The target was an HPt (histidine-containing phosphotransfer) domain-containing protein from Pseudomonadota.

Target sequence: MSDPVLNLDKLNAWRQMDPEGGAGFIKKLITIYLSSAPAFQIRIEHAIQAADSDALVRAAHTFKSSASNIGAELLADICRQLEEYGDKNQLSEATELLVEMQNESQRVITALKELLEEC

Starting antibody Fv, numbered sequentially along each chain: VH: QVQLVQSGAEVKKPGASVKVSCKASGYTFTYIEMHWVRQAPGQGLEWMGRIYPRSGYTKYAPRLQDRVTMTRDTSTSTVYMELSSLRSEDTAVYYCARDNVLPPGTDKYEDYWGQGTTVTVSS VL: DVVMTQSPLSLPVTLGQPASISCKSSQSLLGIRGNADLNWFQQRPGQSPRRLIYKVSNRDSGVPDRFSGSGSGTDFTLKISRVEAEDVGVYYCMQDSRSPITFGQGTRLEIK

Predicted complex (target, then binder):
Amino acid sequence: MSDPVLNLDKLNAWRQMDPEGGAGFIKKLITIYLSSAPAFQIRIEHAIQAADSDALVRAAHTFKSSASNIGAELLADICRQLEEYGDKNQLSEATELLVEMQNESQRVITALKELLEEC
Amino acid sequence: QVQLVQSGAEVKKPGASVKVSCKASGYTFTYIEMHWVRQAPGQGLEWMGRIYPRSGYTKYAPRLQDRVTMTRDTSTSTVYMELSSLRSEDTAVYYCARDNVLPPGTDKYEDYWGQGTTVTVSS
Amino acid sequence: DVVMTQSPLSLPVTLGQPASISCKSSQSLLGIRGNADLNWFQQRPGQSPRRLIYKVSNRDSGVPDRFSGSGSGTDFTLKISRVEAEDVGVYYCMQDSRSPITFGQGTRLEIK
């Protein structure tokens, strides 16, 4: 059985905080994520390609926070690992993890687009 | 509760291979790296390598990399360590241990180890 | 490989007294943010190891506050402010700042 892409309990908590009782908060969160996530992913890729550990740490930290906020906990953990590899200047290990980051990011984007259509 | 349950003791002859299992429960298996550490009788700890269960990505200790293989089965939440071309020096207790990094949304680390698997290599 | 050297290797201590264990690395363990991934483990007789301290000075969940870690760069110390009977065992430092992960040789703590 595959792991869940999104923590739906976290997303439902955001929905319940909406003062209008609709899906306004969660749609806004998803829209913000979808507009920014490709840039965060590219920053990580560029940092690794440039062998720039400090840029990797900063980019991975930002993407980790963004993924955690929308309930993408596996993607957030992958970004945490990339952040640690950057801090330790272990760029070959970070390179090995890139494919996993890319695959999980696409799964998150797909799942979030499906949620928007259901709203 | 997080649990790591390892397979039972093994007795092997020099030149054989051994495959030890570690079944994880109580957390999302693919979420956290798993390490293997061994301890020869009366000796200290030696790191053997790690595996990231979702992808199967591995990193091995250079001393062992030509003899060790780590795999996983995500459908059973189990990691495996296989050590080939066994020598008497490979007699040890073999532990799996979950990576001790923070899960997202927490500020508390937890450390979990399997119970250990004794592998004895004798002629 | 980074060599981790512990001293003393054997540490008899009177119950209720402090204990101190040194760990020295053959290379600096500092990352680019100035942090070291230096850890301390305890192994009680007949048990699996258990982490006590991570990243030099942070206690794991459930670790009593009589355990503390300190140090930087290449020199690290684990302190037990008041040794209790349950503290008997072997203590290992471990670094995860450089590949591969390496452990110190261990310090056996005994109540005399």
């Amino acid at each position: 059985m595959s792991d869940p892409v999104l923590n739906l309990d976290k997303l439902n908590a955001w929905r319940q905080m909406d003062p209008e009782g609709g899906a306004g908060f969660i749609k806004k969160l998803i829209t913000i994520y979808l507009s920014s996530a490709p840039a965060f992913q590219i920053r990580i890729e560029h940092a690794i390609q440039a062998a720039d550990s400090d840029a990797l740490v900063r980019a991975a930290h930002t993407f980790k926070s963004s993924a955690s906020n929308i309930g993408a906990e596996l993607l957030a953990d992958i970004c945490r690992q990339l952040e640690e590899y950057g801090d330790k200047n272990q760029l070959s290990e970070a390179t090995e993890l890139l494919v996993e980051m890319q695959n999980e990011s696409q799964r998150v984007i797909t799942a979030l687009k499906e949620l928007l259509e259901e709203c | 509760q997080v649990q790591l349950v390892q397979s039972g003791a093994e007795v092997k002859k020099p030149g054989a291979s051994v495959k030890v299992s570690c079944k994880a429960s109580g957390y999302t298996f693919t979420y956290i790296e798993m390490h293997w550490v061994r301890q020869a009788p009366g000796q200290g700890l030696e790191w053997m390598g790690r595996i990231y269960p979702r992808s199967g990505y591995t990193k091995y200790a250079p001393r062992l990399q030509d003899r060790v293989t780590m795999t996983r089965d995500t459908s059973t939440s189990t990691v495996y360590m296989e050590l080939s071309s066994l020598r008497s020096e490979d007699t040890a207790v073999y532990y799996c241990a979950r990576d001790n990094v923070l899960p997202p949304g927490t500020d508390k680390y937890e450390d979990y180890w399997g119970q250990g698997t004794t592998v004895t290599v004798s002629s | 490989d980074v060599v981790m050297t512990q001293s003393p290797l054997s540490l008899p201590v009177t119950l209720g007294q402090p204990a101190s264990i040194s760990c020295k690395s053959s290379q600096s363990l500092l990352g680019i943010r100035g942090n070291a991934d230096l850890n301390w483990f305890q192994q009680r007789p007949g048990q699996s190891p258990r982490r006590l301290i991570y990243k030099v000075s942070n206690r794991d969940s459930g670790v009593p506050d009589r355990f503390s870690g300190s140090g930087s760069g290449t020199d690290f110390t684990l302190k037990i402010s008041r040794v209790e009977a349950e503290d008997v065992g072997v203590y290992y430092c471990m670094q995860d700042s450089r590949s591969p992960i390496t452990f110190g040789q261990g310090t056996r703590l005994e109540i005399k």

Every structure and effect described here came from a computational model of the complex, not from measurement.

The first step combined heavy-chain Arg54→Tyr and Tyr57→Ile with light-chain Asp96→Ser. On the target, the arginine had paired with Glu104, the tyrosine had rested against Glu96, and the aspartate had held Lys88. The result was a large predicted loss, with no reliable binding geometry. Removing two salt bridges at once may have been too costly.

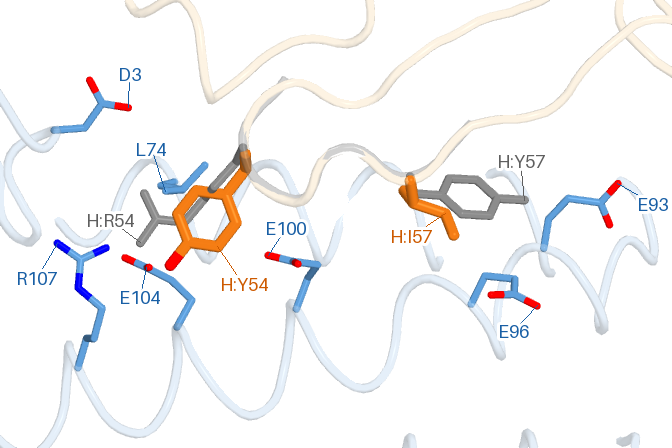
Heavy-chain Arg54→Tyr and Tyr57→Ile are overlaid on the earlier pose near target Glu96, Glu104 and Arg107, with old side chains gray, new ones orange and target residues blue. Throughout, dashed lines are the polar contacts of just the one model drawn; only those that persist from model to model count as bonds in the text.

Again from the starting design came heavy-chain Thr30→Asn, Glu33→Phe and Tyr57→Arg. The threonine and glutamate had hydrogen-bonded to target Asp3 and Tyr85, respectively, and the tyrosine had touched target Glu96. This set was computed to be strongly unfavorable. The antibody could not be placed with confidence, so the lost hydrogen bonds were only a possible cause.

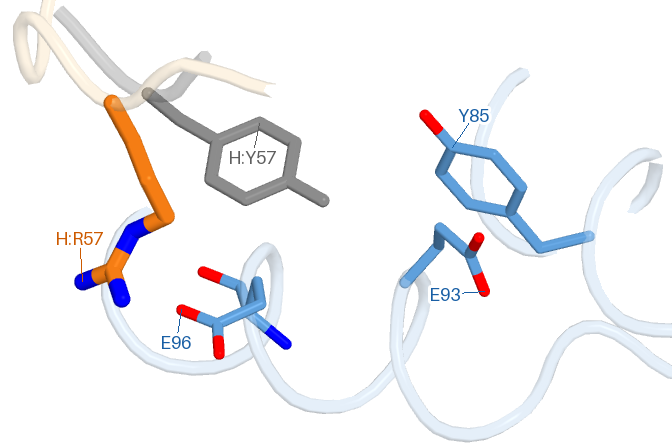
Heavy-chain Tyr57→Arg is overlaid on the earlier pose beside target Tyr85, Glu93 and Glu96.

Heavy-chain Tyr57→Asn shortened the same neighbor of target Glu96, while light-chain Asp37→Asn neutralized a residue that had paired with target Lys88 but sat near the like-charged Glu84. The pair was predicted to impair binding, and its placement was uncertain. Any relief of repulsion perhaps failed to repay the contacts given up.

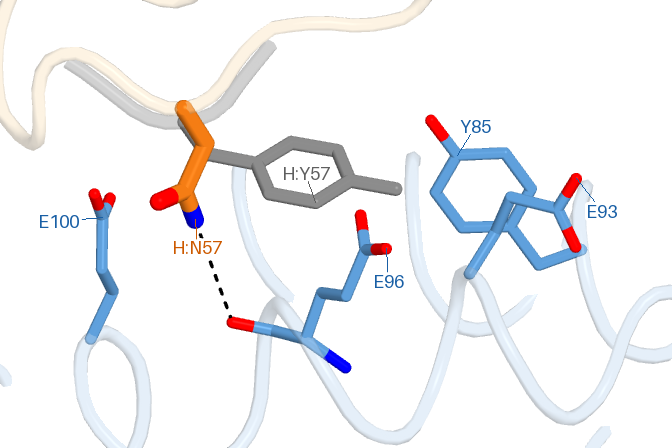
Heavy-chain Tyr57→Asn is shown with target Tyr85, Glu93, Glu96 and Glu100.

The next step joined heavy-chain Tyr31→Phe to light-chain Ile32→Arg. The tyrosine had lain against target Glu73, Leu74 and Asp77, hydrogen-bonding to the Glu73 backbone, and the isoleucine had touched target Ser53 and Asp87. A large predicted loss followed. Without a dependable structure, the missing hydroxyl and the added charge both remained plausible causes.

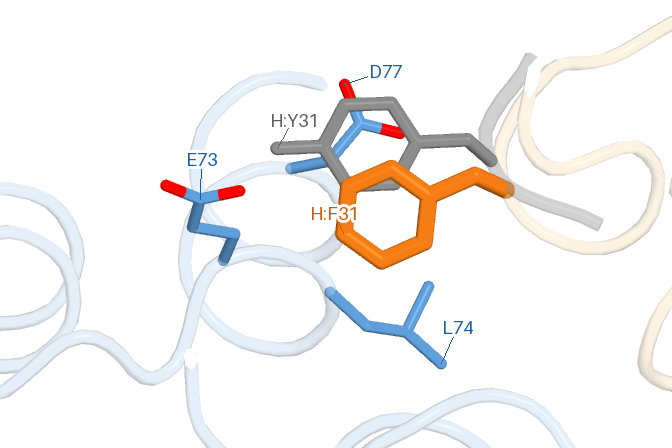
Heavy-chain Tyr31→Phe is overlaid on the earlier pose near target Glu73, Leu74 and Asp77.

Heavy-chain Ile32→Asp and light-chain Gly31→Leu changed the first binding loop of each chain. The isoleucine had made no consistent contact, and the glycine had only grazed target Asp87. These mutations were predicted to improve binding and formed the new baseline. The aspartate made a salt bridge with target Arg80, the leucine lay against target Asp87 and Lys88, and heavy-chain Tyr31 and Tyr52 gained hydrogen bonds to target Gln81. Both charge pairing and added packing could have helped.

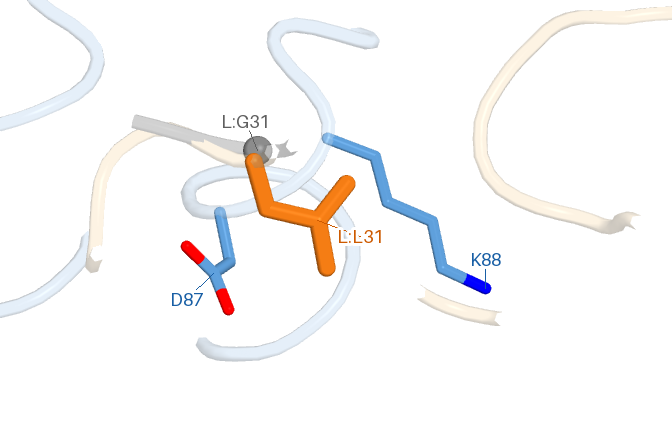
Light-chain Gly31→Leu is shown beside target Asp87 and Lys88.

Heavy-chain Asp32→Ile and light-chain Leu31→Asn then replaced the partner of target Arg80 and the side chain covering target Asp87 and Lys88. This was computed to be strongly unfavorable, and no convincing complex emerged. The variant differed from the start only by asparagine instead of glycine at light-chain position 31, suggesting that a short polar side chain suited that spot poorly.

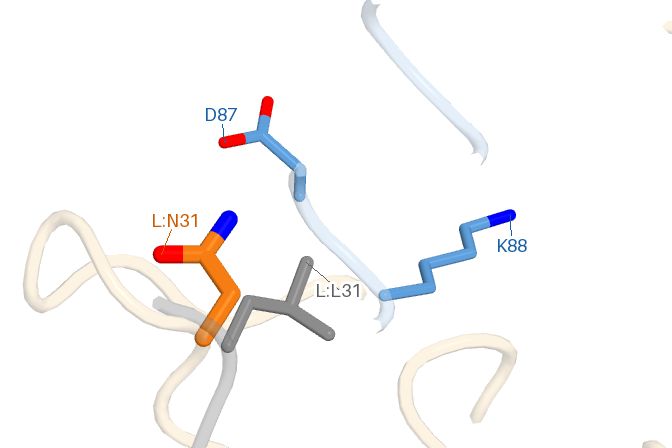
Light-chain Leu31→Asn is shown beside target Asp87 and Lys88.

Heavy-chain Asp32→Ile was next paired with heavy-chain Tyr52→Arg in CDR-H2. The aspartate had bridged to target Arg80, and the tyrosine had contacted target Gln81 and Leu97. The outcome was a predicted gain, and both mutations were carried forward. The arginine kept those two neighbors, hydrogen-bonded to target Tyr85 and formed a salt bridge with target Glu96, which heavy-chain Arg50 now also reached. The isoleucine made no lasting contact, so the new polar network plausibly outweighed the lost bridge.

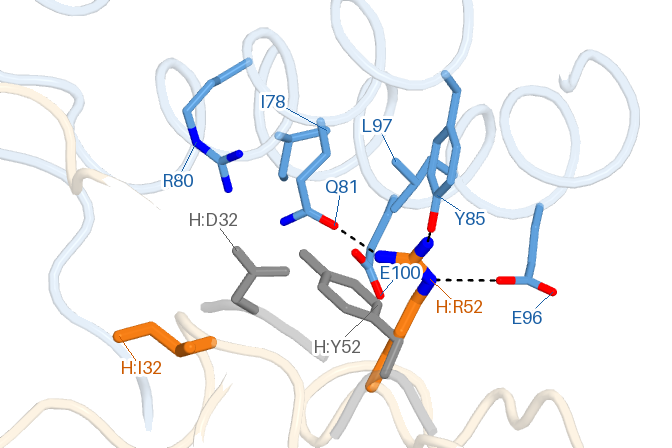
Heavy-chain Tyr52→Arg and Asp32→Ile appear with target Arg80, Gln81, Tyr85, Glu96 and Leu97.

Then came heavy-chain Glu33→Asp and Tyr57→Ser with light-chain Arg98→Lys. On the target, the old residues had respectively hydrogen-bonded to Tyr85, leaned on Glu96 and brushed Gln90. Predicted binding was essentially unchanged, and the baseline stayed. All three replacements made only marginal contact, and heavy-chain Arg52 lost its bond to target Gln81. Apparently neither the glutamate's hydrogen bond nor the tyrosine ring was indispensable here.

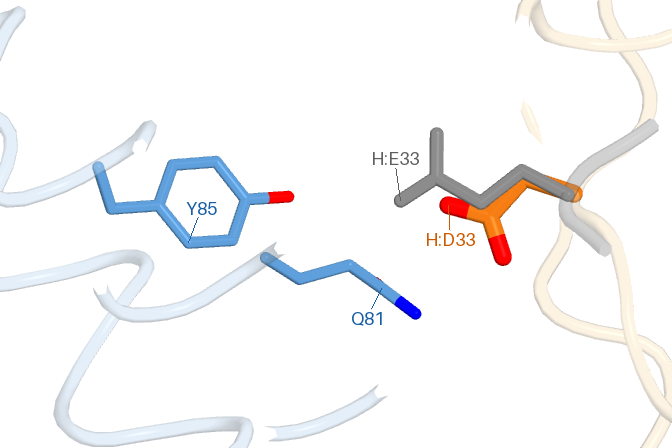
Heavy-chain Glu33→Asp is shown with target Gln81 and Tyr85.

Another step combined heavy-chain Glu33→Arg and Pro104→Ala with light-chain Arg33→Asn. The glutamate had bonded to target Tyr85, the CDR-H3 proline had touched target Glu73 and Ala76, and the light-chain arginine had paired with target Glu83 and Asp87. The combination was computed to be unfavorable. The new heavy-chain arginine reached target Glu93, but the alanine touched only Glu73 and the asparagine only Asp87. Losing the light-chain salt bridges to this acidic patch may have dominated.

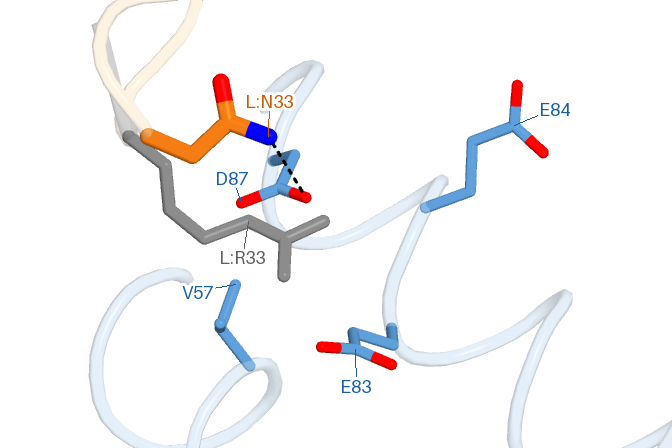
Light-chain Arg33→Asn appears with target Val57, Glu83, Glu84 and Asp87.

Heavy-chain Tyr31→Leu and Pro104→Tyr came with light-chain Ile32→Tyr. On the target, the original tyrosine had touched Leu74, the proline Glu73 and Ala76, and the isoleucine Asp87. These mutations were predicted to impair binding. The new tyrosines reached additional target residues, Lys64 and Ser68 from the heavy chain and Asp54 from the light chain. However, heavy-chain Arg50 and Arg52 both lost their salt bridges to target Glu96, which the extra packing perhaps could not offset.

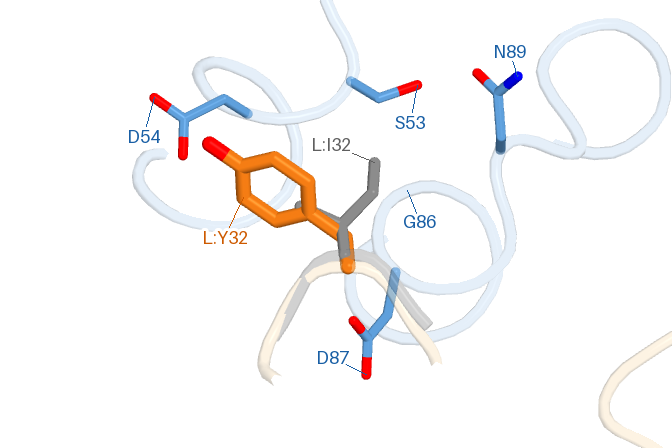
Light-chain Ile32→Tyr is shown near target Ser53, Asp54 and Asp87.

Heavy-chain Ile32→Asp and Glu33→Pro altered adjacent CDR-H1 residues, the first without a regular partner and the second bonded to target Tyr85. The pair was computed to be favorable and entered the baseline. The aspartate hydrogen-bonded to target Gln81 despite lying near target Asp77, while the proline hardly met the surface. Heavy-chain Tyr31 moved from target Leu74 to Ile78 and Glu100 and bonded to Glu104. Proline restricts the backbone, so a reshaped loop was one possible explanation.

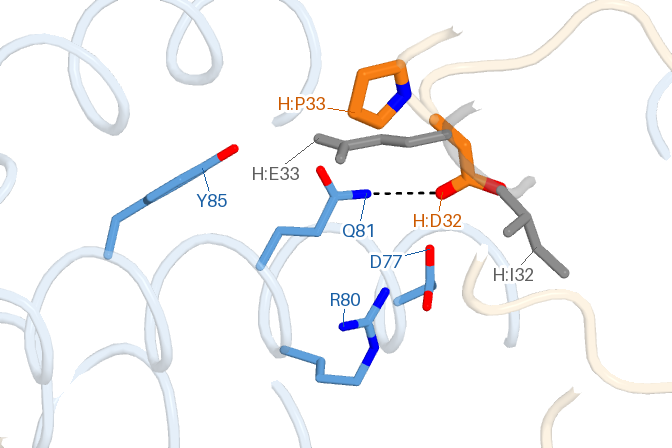
Heavy-chain Ile32→Asp and Glu33→Pro appear with target Asp77, Arg80, Gln81 and Tyr85.

Next were heavy-chain Phe29→Tyr and Ser55→Lys with light-chain Leu31→Tyr. The phenylalanine had skimmed target Asp3, the serine had hydrogen-bonded to target Glu100, and the leucine had covered target Asp87 and Lys88. This gave a predicted loss. The heavy-chain tyrosine reached target Pro4 and the light-chain tyrosine kept the leucine's neighbors, but the lysine made neither a hydrogen bond nor a salt bridge. Light-chain Ile32 also lost a bond to target Asp87, so poorer hydrogen bonding may have been responsible.

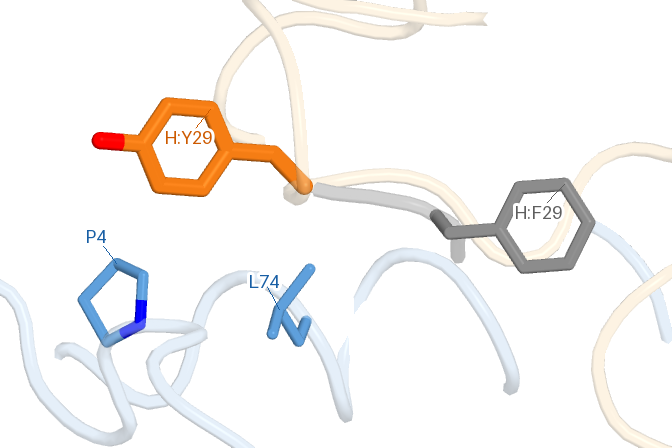
Heavy-chain Phe29→Tyr is shown near target Pro4 and Leu74, with the old binder overlaid on the new pose.

Heavy-chain Arg50→Trp, Arg54→Ser and Tyr109→Phe followed. The first arginine had paired with target Glu93 and Glu96, the second by now had no stable partner, and the tyrosine had rested on target Arg80. The set was predicted to improve binding and became the baseline. The tryptophan lay against target Glu93, the new serine bonded to target Glu100, and heavy-chain Ser55 gained a bond to target Glu96, while the phenylalanine made little contact. A closer fit of CDR-H2 may have repaid the lost salt bridges, though no mutation was tested alone.

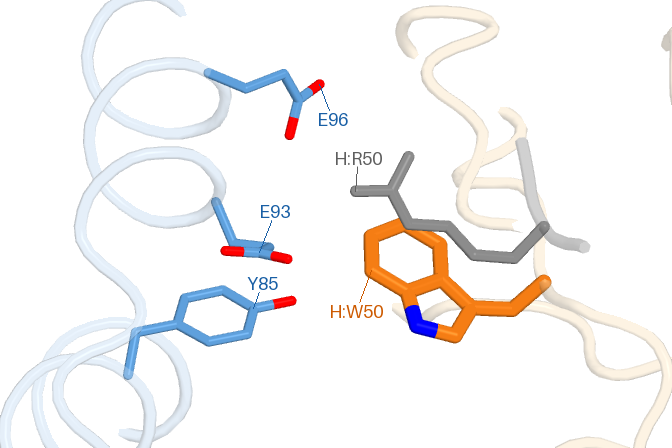
Heavy-chain Arg50→Trp appears with target Tyr85, Glu93 and Glu96.

Heavy-chain Arg52→Phe and Tyr57→Ile put nonpolar side chains into that loop. The arginine had engaged target Gln81, Tyr85, Glu96 and Leu97, and the tyrosine had also touched Glu96. The predicted loss was large, and the binding geometry was unresolved. Phenylalanine could supply neither the arginine's charge nor its hydrogen bonds, which probably contributed.

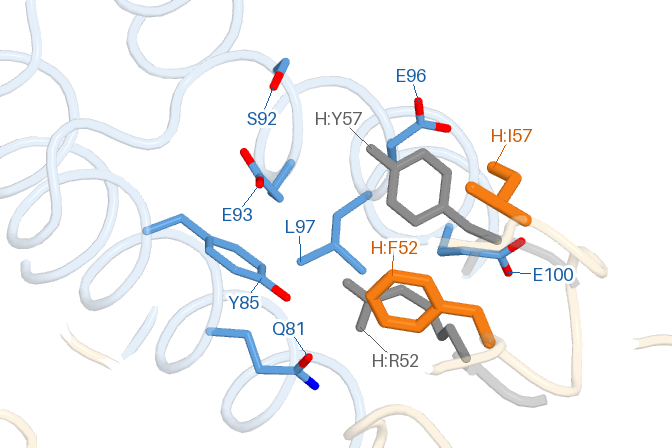
Heavy-chain Arg52→Phe and Tyr57→Ile are shown with target Gln81, Tyr85, Glu96 and Leu97.

Heavy-chain Phe109→Met and light-chain Ile32→Leu exchanged one hydrophobic residue for another at each site. The phenylalanine had grazed target Arg80, and the isoleucine had held target Asp87 through packing and backbone hydrogen bonds. The step was computed to be about neutral and was not kept. The methionine remained peripheral, while the leucine preserved those bonds and also touched target Ser53 and Asp54. That extra packing seemed to add little.

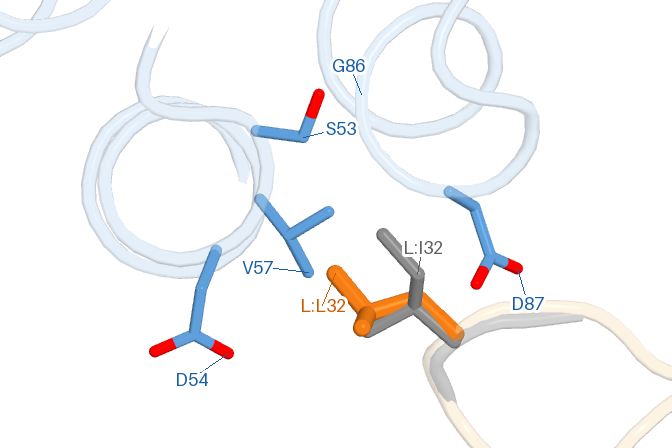
Light-chain Ile32→Leu appears near target Ser53, Asp54 and Asp87.

Heavy-chain Tyr31→Phe and Ser54→Tyr were combined with light-chain Leu31→Gly. On the target, the old tyrosine had bonded to Gln81 and Glu104, the serine had bonded to Glu100, and the leucine had covered Asp87 and Lys88. The variant was predicted to impair binding. The new tyrosine bonded to target Asn103 and Glu104, but the phenylalanine shifted toward target Leu74 and the glycine left little light-chain packing at its site. Heavy-chain Arg52 also lost its links to target Tyr85 and Glu96, suggesting that the new contacts came at the expense of more useful ones.

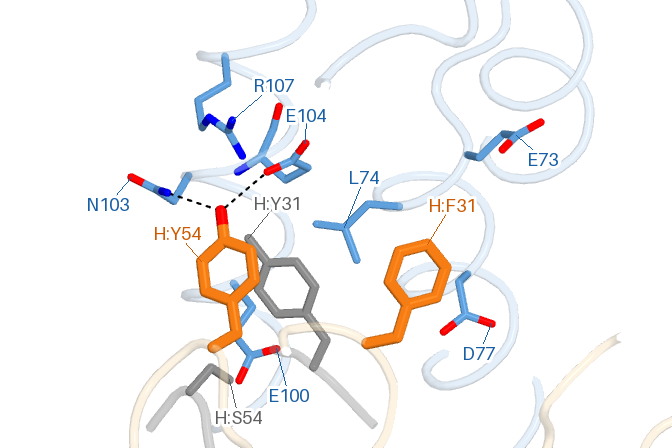
Heavy-chain Tyr31→Phe and Ser54→Tyr are shown with target Leu74, Glu100, Asn103 and Glu104.

Heavy-chain Tyr31→Trp and Arg52→Asp replaced the tyrosine lying against target Ile78 and Glu100 and the arginine paired with target Glu96. Together they were computed to be strongly unfavorable, leaving no trustworthy pose. An aspartate facing that glutamate would likely have been repelled, and the larger ring may also have fitted poorly.

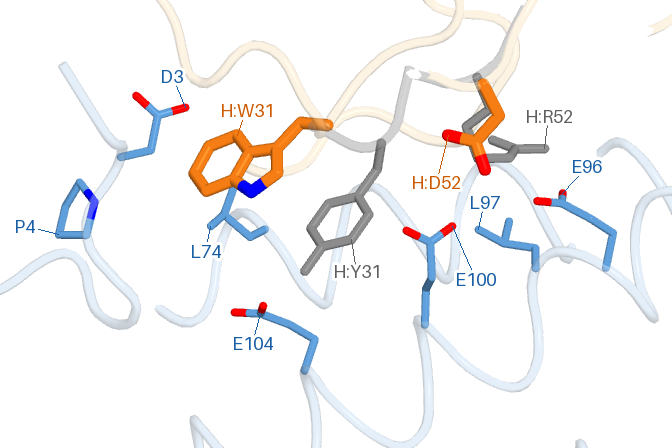
Heavy-chain Tyr31→Trp and Arg52→Asp are overlaid on the earlier pose near target Glu96, Leu97, Glu100 and Glu104.

The best design therefore carried heavy-chain Ile32→Asp, Glu33→Pro, Arg50→Trp, Tyr52→Arg, Arg54→Ser and Tyr109→Phe, together with light-chain Gly31→Leu. It showed a large predicted gain over the start, and its interface was modelled with confidence.

Its sequence was: VH: QVQLVQSGAEVKKPGASVKVSCKASGYTFTYDPMHWVRQAPGQGLEWMGWIRPSSGYTKYAPRLQDRVTMTRDTSTSTVYMELSSLRSEDTAVYYCARDNVLPPGTDKFEDYWGQGTTVTVSS VL: DVVMTQSPLSLPVTLGQPASISCKSSQSLLLIRGNADLNWFQQRPGQSPRRLIYKVSNRDSGVPDRFSGSGSGTDFTLKISRVEAEDVGVYYCMQDSRSPITFGQGTRLEIK

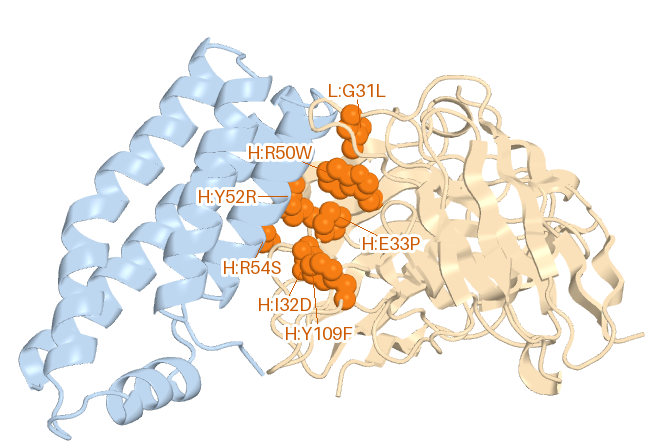
The whole final complex is shown with the target pale blue, the binder pale orange and side chains that differ from the start as orange spheres.

Overall, the predictions favored well-placed charges and hydrogen bonds on this largely acidic surface. In the heavy chain, that meant arginine at position 52 to link target Gln81, Tyr85 and Glu96, and tyrosine at 31 to cover target Ile78 and bond to Glu104. Heavy-chain Asp32, alongside Pro33, met target Arg80 and Gln81. Small hydroxyl side chains at heavy-chain positions 54 and 55 suited target Glu100 and Glu96, while heavy-chain Trp50 and Lys59 engaged target Glu93.

In the light chain, the favored pattern was leucine at 31 over target Asp87 and Lys88, followed by an aliphatic residue at 32 that kept the backbone bonds to target Asp87. Light-chain Arg33 and Lys55 matched target Glu83 and Glu84, and light-chain Asp37 and Asp96 held target Lys88.

The predictions disfavored variants with a nonpolar or acidic replacement for heavy-chain Arg52, any tested substitute for heavy-chain Tyr31 or light-chain Leu31, or neutral residues in place of the light-chain salt bridges. Added bulk or positive charge was no dependable help, especially when existing polar contacts were lost. Because the mutations came in groups, these preferences were better supported as combinations than as rules for single residues.